The difficulty with this site is its mixed chemistry. The target is a Bacillaceae glutaredoxin family protein, and the patch the antibody faces combines polar loop residues, exposed tyrosines and phenylalanines, a glycine- and proline-containing loop, and several lysines with no acidic residue among them. A binder therefore has to bury greasy surface while still satisfying polar groups and positive charge. Everything here, structures and outcomes alike, was computed, and nothing was measured at the bench.

Target: MNIVVYSHSNCIYCNHQKQWMEENNIEFQEKDIKNDQESYMEFLKIKAPGTPFTIIKTKKTEHQIIGFNKEQLTKLLLQPNRMEQ

Starting antibody, heavy then light variable domain: VH: DVQLQESGPSLVKPSQTLSLTCSVTGDTKDIIYWSWIRKFPGNRLEYMGFVENDGGTLYNPSLKSRISITRDTSKNQYYLDLNSVTTEDTATYYCANGDLQYWGQGTLVTVSA VL: DIVLTQSPATLSVTPGNSVSLSCRASQSVDIVLHWYQQKSHESPRLLIKYIIGLESGIPSRFSGSGSGTDFTLSINSVETEDFGMYFCQQDVNGQVTFGGGTKLEIK

This is the structural model for those sequences.
């Protein structure tokens, strides 16, 4: 499972989501759209609506999470889920 | 697509509470928070704040003592309460999703005695 | 608070000509600057997000540029449907503010 979070330091919910993920021992790759030009251009190319924007890839599926959607992130990352089945 | 519709009174007296409803239809699965914005006479826009689907809020500091934004998830309705209004609160009020991509048509509220 | 100052307040243009609308921030907004159009009797419409990101369904004659404190919305070959108000908006640390707007009108 590969988790990428597009974020920037001027984004309150980006900081909240990263803190929540760290507290729950969830590993992720941060793509900083403010300080990394490649990440910025990727963010625009994929037409993400805003930050944070989280992409969760498994062998079978991809989930795109707009904003700090704690309910959806919990279902995908912290509960026994149907994706493992 | 998502559709938003503001409703509520068009006239409110000074010192009363302005209460508006945003009714939302369409595919909202990727929308997690909902905003209120107002446009004053003279075309000045002011962001008022938002409410999250789980009830969390963030308010414009200039309004923080007077504003409440709430939701009813079962009805897909989002509410604005602005207390102790004055004539300076006369504006067109819009609801929008948190990324300000989808906007309601707006409702003019006049505050006058 | 971050003040966004738009200029000119009114811009008169003959259709077919190109225009540029200015937005200046009182302090850096980095990449968190967006542009909206509002036509008479309509709600605002998102045009461009994060300085240069064209929203889906927006014609390619619209483009954004700038950085830090100075930003520009450009319209190449203005069409009659483009007349109306244009607003810039920033969202640094959740403190959303809008510019005062530029009215684009027929010359």
């Amino acid at each position: 499972m590969n988790i990428v979070v597009y974020s920037h330091s001027n984004c309150i919910y980006c900081n909240h989501q990263k803190q929540w993920m760290e507290e729950n021992n969830i590993e992720f790759q941060e793509k900083d759209i403010k300080n990394d030009q490649e990440s910025y251009m990727e963010f625009l190319k994929i037409k993400a609506p805003g930050t944070p924007f989280t992409i969760i890839k498994t062998k079978k599926t991809e989930h795109q999470i707009i904003g700090f959607n704690k309910e959806q992130l919990t279902k995908l990352l912290l509960q026994p889920n149907r994706m493992e089945q | 697509d998502v559709q938003l519709q503001e409703s509520g009174p068009s006239l409110v007296k000074p010192s009363q509470t302005l209460s508006l409803t945003c009714s939302v239809t369409g595919d909202t699965k990727d929308i997690i928070y909902w905003s209120w914005i107002r446009k004053f006479p003279g075309n000045r826009l002011e962001y008022m704040g938002f409410v999250e689907n789980d009830g969390g809020t963030l308010y414009n500091p200039s309004l923080k003592s007077r504003i409440s934004i709430t939701r009813d998830t079962s009805k897909n309705q989002y509410y604005l309460d602005l207390n102790s209004v004055t004539t300076e609160d006369t504006a067109t009020y819009y609801c929008a999703n948190g990324d300000l991509q989808y906007w309601g048509q707006g409702t003019l509220v006049t505050v006058s005695a | 608070d971050i003040v966004l100052t738009q200029s000119p307040a009114t811009l008169s243009v003959t259709p077919g000509n190109s225009v540029s609308l200015s937005c200046r921030a009182s302090q850096s907004v980095d990449i968190v600057l967006h542009w909206y159009q509002q036509k008479s009797h309509e709600s605002p419409r998102l045009l461009i997000k994060y300085i240069i990101g064209l929203e889906s369904g927006i014609p390619s004659r619209f483009s954004g540029s700038g950085s830090g404190t100075d930003f520009t919305l450009s319209i190449n070959s203005v069409e009659t449907e483009d007349f109306g108000m244009y607003f810039c908006q920033q969202d640094v640390n959740g403190q959303v503010t809008f510019g005062g707007g530029t009215k684009l009108e027929i010359k």

Residues are numbered sequentially along each chain. Each mutant was built on the template, meaning the best design so far, and replaced it only if predicted binding improved.

The first mutant paired heavy E52Y (CDR-H2) with light I31W (CDR-L1). Predicted binding was reduced. Heavy E52 had hydrogen-bonded to the target's Y13; Y52 lost that bond, though it packed on Y13 and F68 and bonded to the F68 backbone. Light I31 had sat against the target's I33 and Y40, and W31 swapped I33 for K34. Tryptophan's bulk may have suited this pocket poorly, but the pair can't be separated. The template stayed.

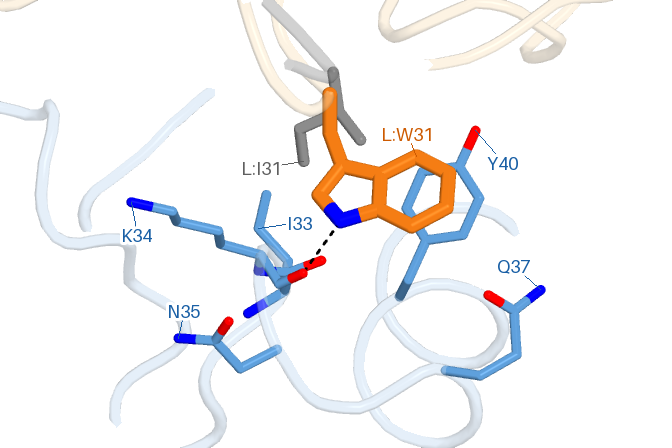
Light I31W, new side chain in orange and old in gray, with target residues I33, K34, N35, Q37 and Y40 in blue. These views use one predicted model apiece and draw its polar contacts as dashes; some don't hold up in repeat predictions, and the text doesn't count them.

Next came heavy D30N (CDR-H1) with light I31V. This pair is predicted to be neutral. Heavy N30 still lay against the target's I66, as D30 had, and light V31 kept both I33 and Y40. A likely reason is that valine is nearly as greasy as isoleucine and only slightly smaller. The template was unchanged.

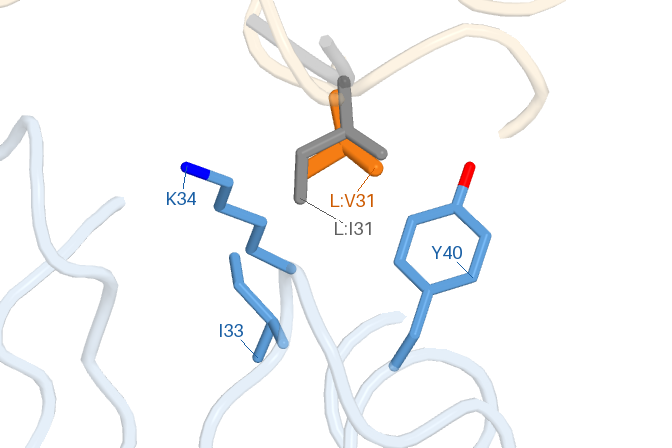
Light I31V beside the target's I33, K34 and Y40.

The third mutant carried light Y50T (CDR-L2) and light D91L (CDR-L3). Computed binding went down sharply. Y50 had packed on the target's F43 and G50, its backbone had bonded to Y40, and its side chain had bonded to the T51 backbone; D91 only grazed N10. The mutant's placement could not be modelled reliably, so its new contacts can't be read. Threonine has no ring to cover F43, which may matter, but D91L shares the blame. The template held.

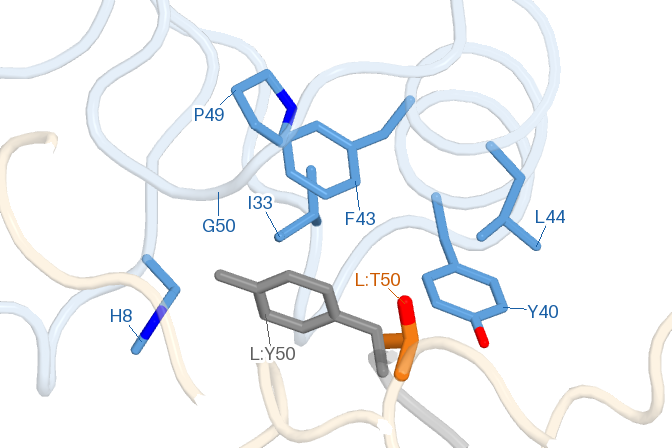
Light Y50T with the target's H8, I33, Y40, F43, L44, P49 and G50.

Heavy D30S was then combined with light V32I (CDR-L1). The pair is predicted to be deleterious. Heavy S30 made only glancing contact with the target's I66 and N69, where D30 had packed on I66. Light I32 gained packing on H8, yet light Y50 lost its bond to the T51 backbone. Serine's smaller size may explain the weaker contact at I66. The template remained in place.

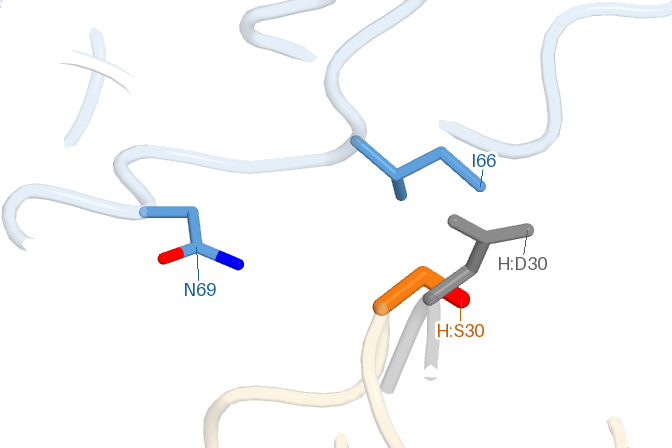
Heavy D30S near the target's I66 and N69.

Light I52W (CDR-L2) and light N93Q (CDR-L3) were tried together. Predicted binding was heavily reduced. I52 had nestled against the target's Y40 and L44, while N93 had packed on N10 and paired with it backbone to backbone. No dependable arrangement emerged for the mutant. Both new side chains are larger, so crowding is a plausible cause, though neither was tested alone. The template was kept.

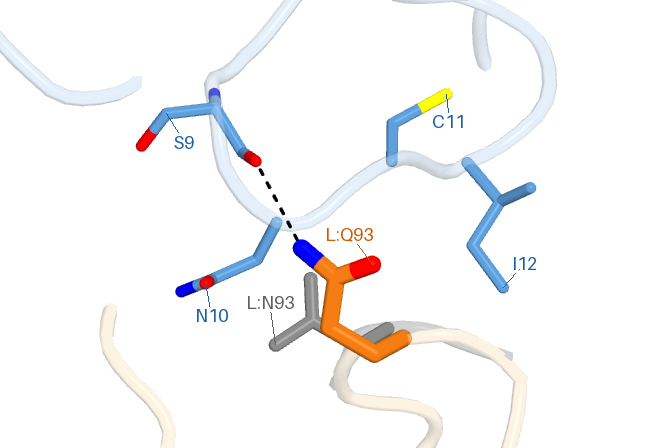
Light N93Q with the target's S9, N10, C11 and I12.

Then came light D30E (CDR-L1) with light L54F (CDR-L2). The combination is predicted to be damaging. E30 preserved the salt bridge to the target's K34 but lost D30's hydrogen bond to N10, and F54 gave up L54's marginal contact with K47. Light Y50 also lost its bond to the T51 backbone. Glutamate has the same charge as aspartate but is longer, which may be why only part of the interaction survived. The template didn't change.

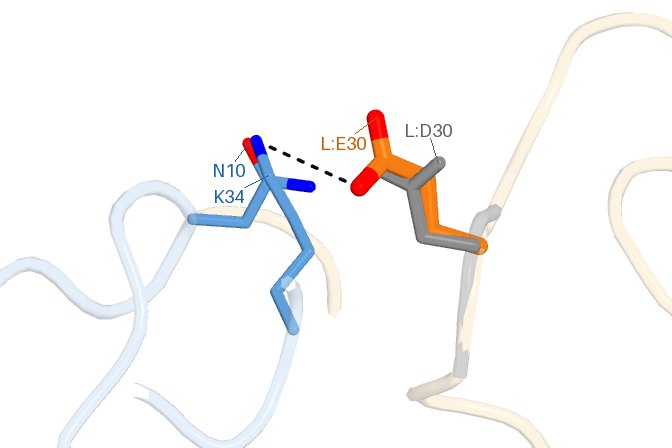
Light D30E beside the target's N10 and K34.

Light K49V, at a framework position, was joined with light Y50I. Together they are predicted to diminish binding greatly. The K49 side chain had bonded to the target's A48 backbone, and Y50 had supplied its packing and hydrogen bonds next door. The model gave no trustworthy placement for either replacement. Valine and isoleucine can't form side-chain hydrogen bonds, a probable part of the loss, but the two effects are entangled. The template stood.

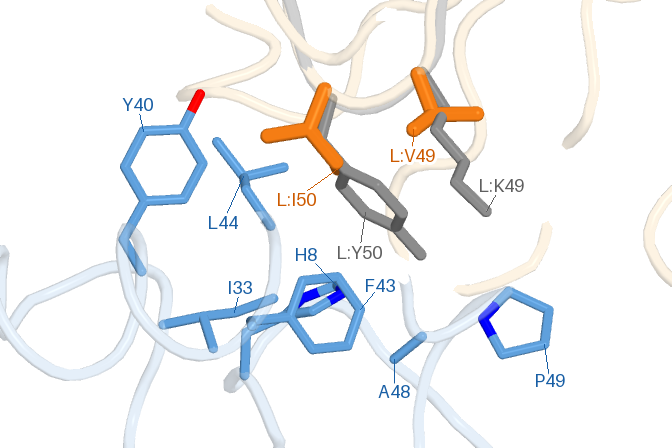
Light K49V and Y50I, laid onto the earlier design's pose, with the target's H8, I33, Y40, F43, L44, A48 and P49.

Heavy I32V (CDR-H1) went in alongside heavy D99N (CDR-H3). Predicted binding was improved, and this double mutant became the new template. Heavy V32 kept its packing on the target's N69 but gave up G67 and F68, while N99 touched P49 only lightly, much as D99 had. On the light chain, Y50 gained packing on I33 and I52 gained M41. The direct contacts at the two changed positions don't account for the gain, and the credit can't be divided.

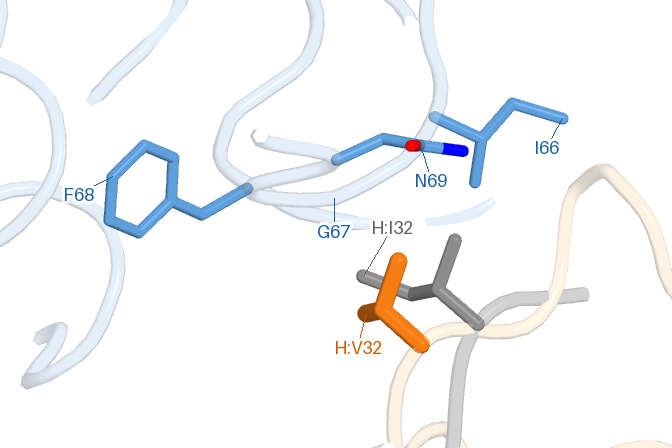
Heavy I32V with the target's I66, G67, F68 and N69.

Light L54T was made alone on that template. It is predicted to be tolerated, with binding essentially unchanged. The backbone at position 54 bonded to the target's K47 both before and after. Since that bond doesn't use the side chain, a switch from greasy to polar may simply matter little here. The template stayed as it was.

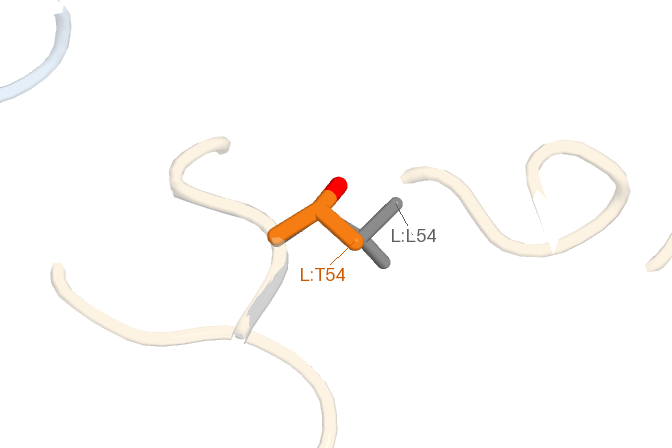
Light L54T; no target residue is close enough to be drawn.

Heavy Y33F (CDR-H1) was paired with light K49Y. Computed binding went down. Heavy F33 still packed on the target's Y13, as Y33 had. Light Y49 merely brushed K47, A48 and P49, without K49's bond to the A48 backbone, and light I52 lost M41. Light Y50 exchanged its bond to the T51 backbone for one to T51 itself. The lost lysine bond is a reasonable suspect, not a proven one. The template was retained.

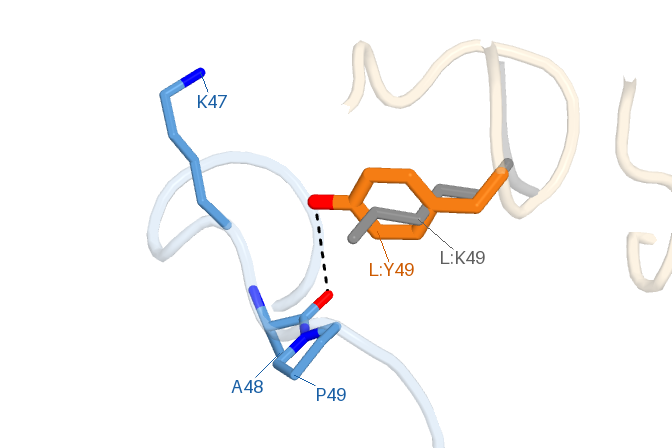
Light K49Y near the target's K47, A48 and P49.

Heavy Y33I was combined with light K49F. This mutant is predicted to be strongly deleterious. Y33 had packed on the target's Y13 and K49 had bonded to the A48 backbone, but the modelled complex was too uncertain to show what replaced them. Phenylalanine can't hydrogen-bond through its side chain, which may contribute; the heavy-chain change may too. The template held its place.

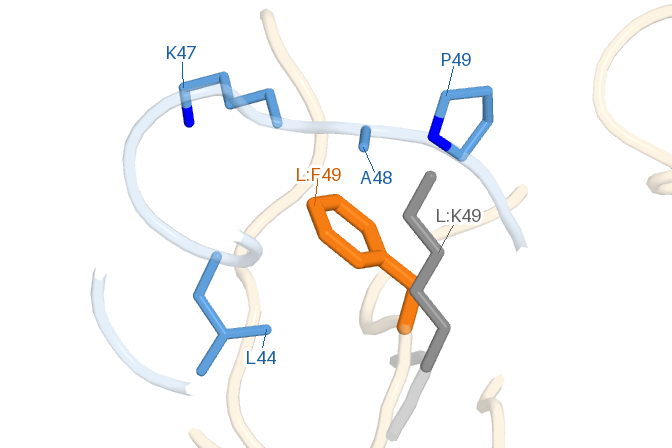
Light K49F with the target's L44, K47, A48 and P49.

Heavy Y33S and light V32P came next. Predicted binding was unchanged, within the resolution of the ranking. Heavy S33 lost Y33's packing on the target's Y13. Light P32 packed on H8 and N10, where V32 had only skimmed H8, and the backbone of light V29 picked up a bond to N10, though light Y50 lost I33. Gains on one chain may have offset losses on the other. The template was not replaced.

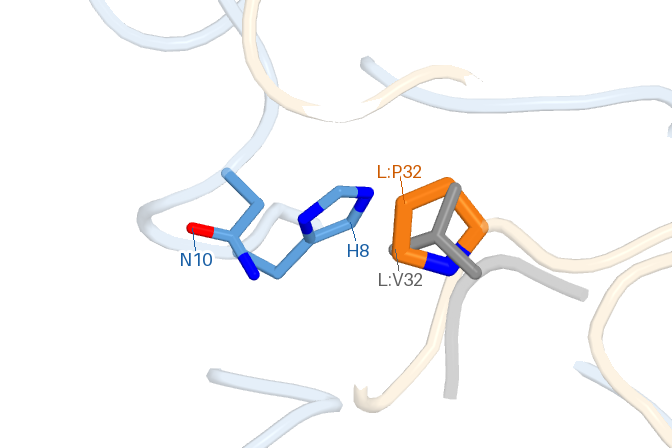
Light V32P with the target's H8 and N10.

Light Y50V was tested as a single substitution. It is predicted to be highly damaging. Y50 had packed on the target's I33, F43 and G50, bonded to Y40 through its backbone, and bonded to the T51 backbone through its side chain. The valine version had no reliable modelled placement. Valine lacks both the aromatic ring and the hydroxyl, a sensible explanation for the drop. The template survived.

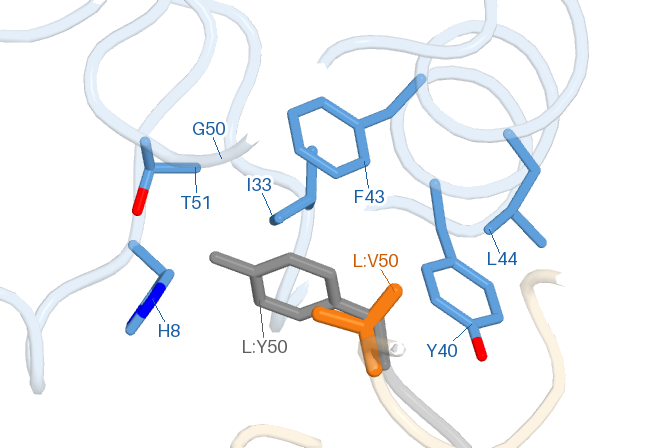
Light Y50V with the target's H8, I33, Y40, F43, L44, G50 and T51.

Light Y50A, also alone, cut the same side chain back further. Computed binding again went down by a large margin. The same tyrosine contacts were at stake, and once more the model offered no firm placement. Alanine is too small to cover the surface the tyrosine ring covered, which probably explains much of the loss. The template was still unchanged.

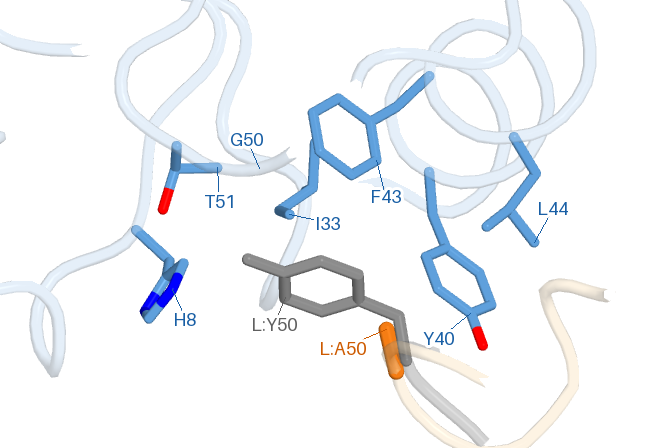
Light Y50A, laid onto the earlier design's pose, with the target's H8, I33, Y40, F43, L44, G50 and T51.

Heavy K29I (CDR-H1) was introduced with light I52L. The pair is predicted to be advantageous, and it became the new template. Heavy I29 kept the backbone bond to the target's N69 and added packing on Q72. Light L52 held Y40 and L44 but released M41, and light K49 lost its bond to the A48 backbone. Removing a positive charge from a lysine-bearing surface may have helped, though the share due to each substitution is unknown.

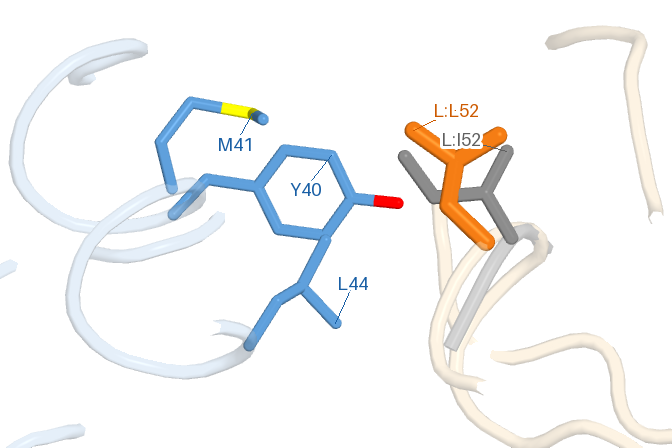
Light I52L with the target's Y40, M41 and L44.

Light I31E was made alone. It is predicted to diminish binding severely. E31 still packed on the target's Y40 but lost I33, while light V32 gained packing on H8. The likeliest reason is that a charged side chain is a poor partner for isoleucine, and the nearby K34 evidently didn't compensate. The template stayed put.

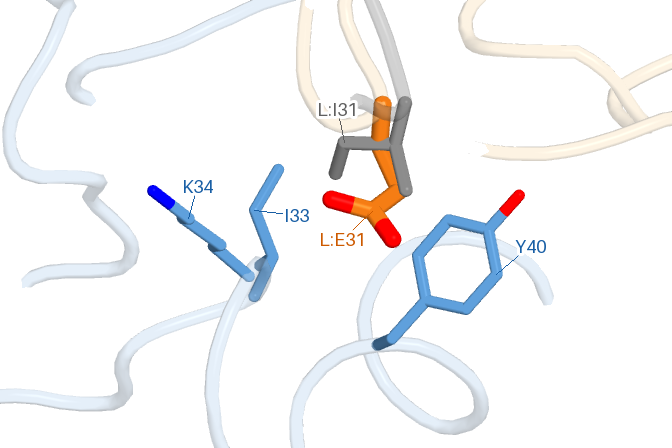
Light I31E with the target's I33, K34 and Y40.

Light K49Y was then combined with light L54F. Predicted binding was reduced. Y49 packed on the target's K47, A48 and P49, more than K49's packing on P49 alone, and heavy V32 and light V32 gained F68 and H8. But F54 had no lasting contact, heavy D30 lost I66, and light Y50 traded G50 and its T51 backbone bond for a bond to H8. Local gains may not have paid for that disruption. The template was kept.

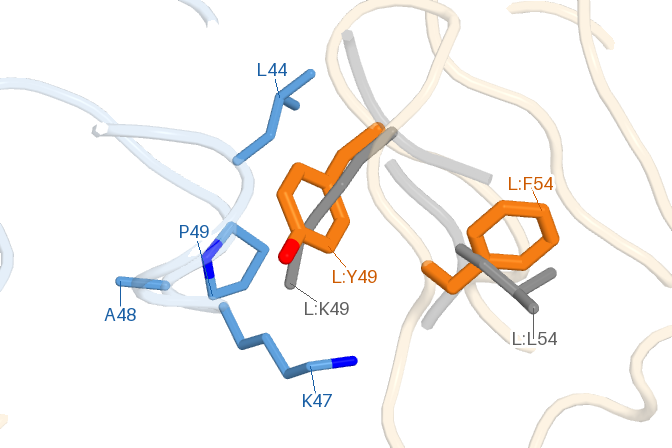
Light K49Y and L54F with the target's L44, K47, A48 and P49.

Heavy F50L (CDR-H2) was a single substitution. It is predicted to be beneficial, and it was carried forward. L50 still packed on the target's Y13, as F50 had, while heavy Y33 gained a side-chain bond to the F68 backbone. The smaller leucine may have eased the fit beside Y33, but that is an inference.

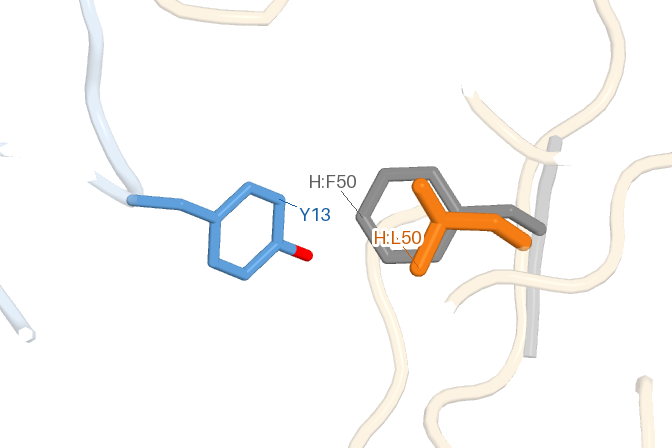
Heavy F50L beside the target's Y13.

That last mutant is the overall best, carrying heavy K29I, I32V, F50L and D99N plus light I52L. It ranked far above the starting antibody, and its modelled interface is confident, though real binding remains untested.

Final antibody, heavy then light variable domain: VH: DVQLQESGPSLVKPSQTLSLTCSVTGDTIDIVYWSWIRKFPGNRLEYMGLVENDGGTLYNPSLKSRISITRDTSKNQYYLDLNSVTTEDTATYYCANGNLQYWGQGTLVTVSA VL: DIVLTQSPATLSVTPGNSVSLSCRASQSVDIVLHWYQQKSHESPRLLIKYILGLESGIPSRFSGSGSGTDFTLSINSVETEDFGMYFCQQDVNGQVTFGGGTKLEIK

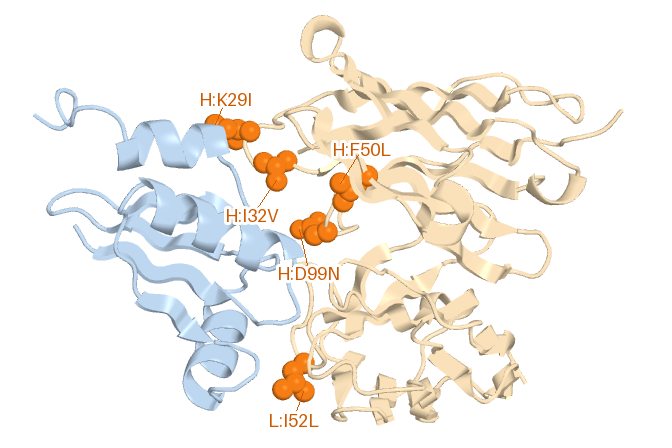
The whole final complex, target in pale blue and binder in pale orange, with side chains that differ from the start as orange spheres.

So what does this target want? Most clearly, the predictions favor tyrosine at light 50, against the target's I33, F43 and G50 and the T51 backbone: valine and alanine each failed alone, and threonine and isoleucine failed in pairs. Light 31 favors a mid-sized aliphatic side chain facing I33 and Y40. Valine was tolerated in a pair, glutamate was badly damaging alone, and tryptophan is doubtful. Light 52 appears to suit leucine against Y40 and L44, though it was tested only alongside heavy K29I.

For the polar contacts, the predictions lean towards keeping aspartate at light 30 for N10 and K34, asparagine at light 93 for N10, and glutamate at heavy 52 for Y13, but their replacements were tested only in pairs. Light K49 is also best left alone for now, since every mutant that changed it did worse, always with a partner. Heavy 50 favors leucine over phenylalanine against Y13, on the strength of a single substitution. Heavy I29, V32 and N99 came in with winning pairs, so their individual value is open. Heavy 33 is ambiguous: serine was tolerated in one pair, while phenylalanine and isoleucine sat in worse ones. Light 54 tolerated threonine, whereas phenylalanine appeared only in losing pairs. Overall, the predictions advise against shrinking light Y50 or putting charge at light 31, and urge caution with bulky aromatics elsewhere on the light chain.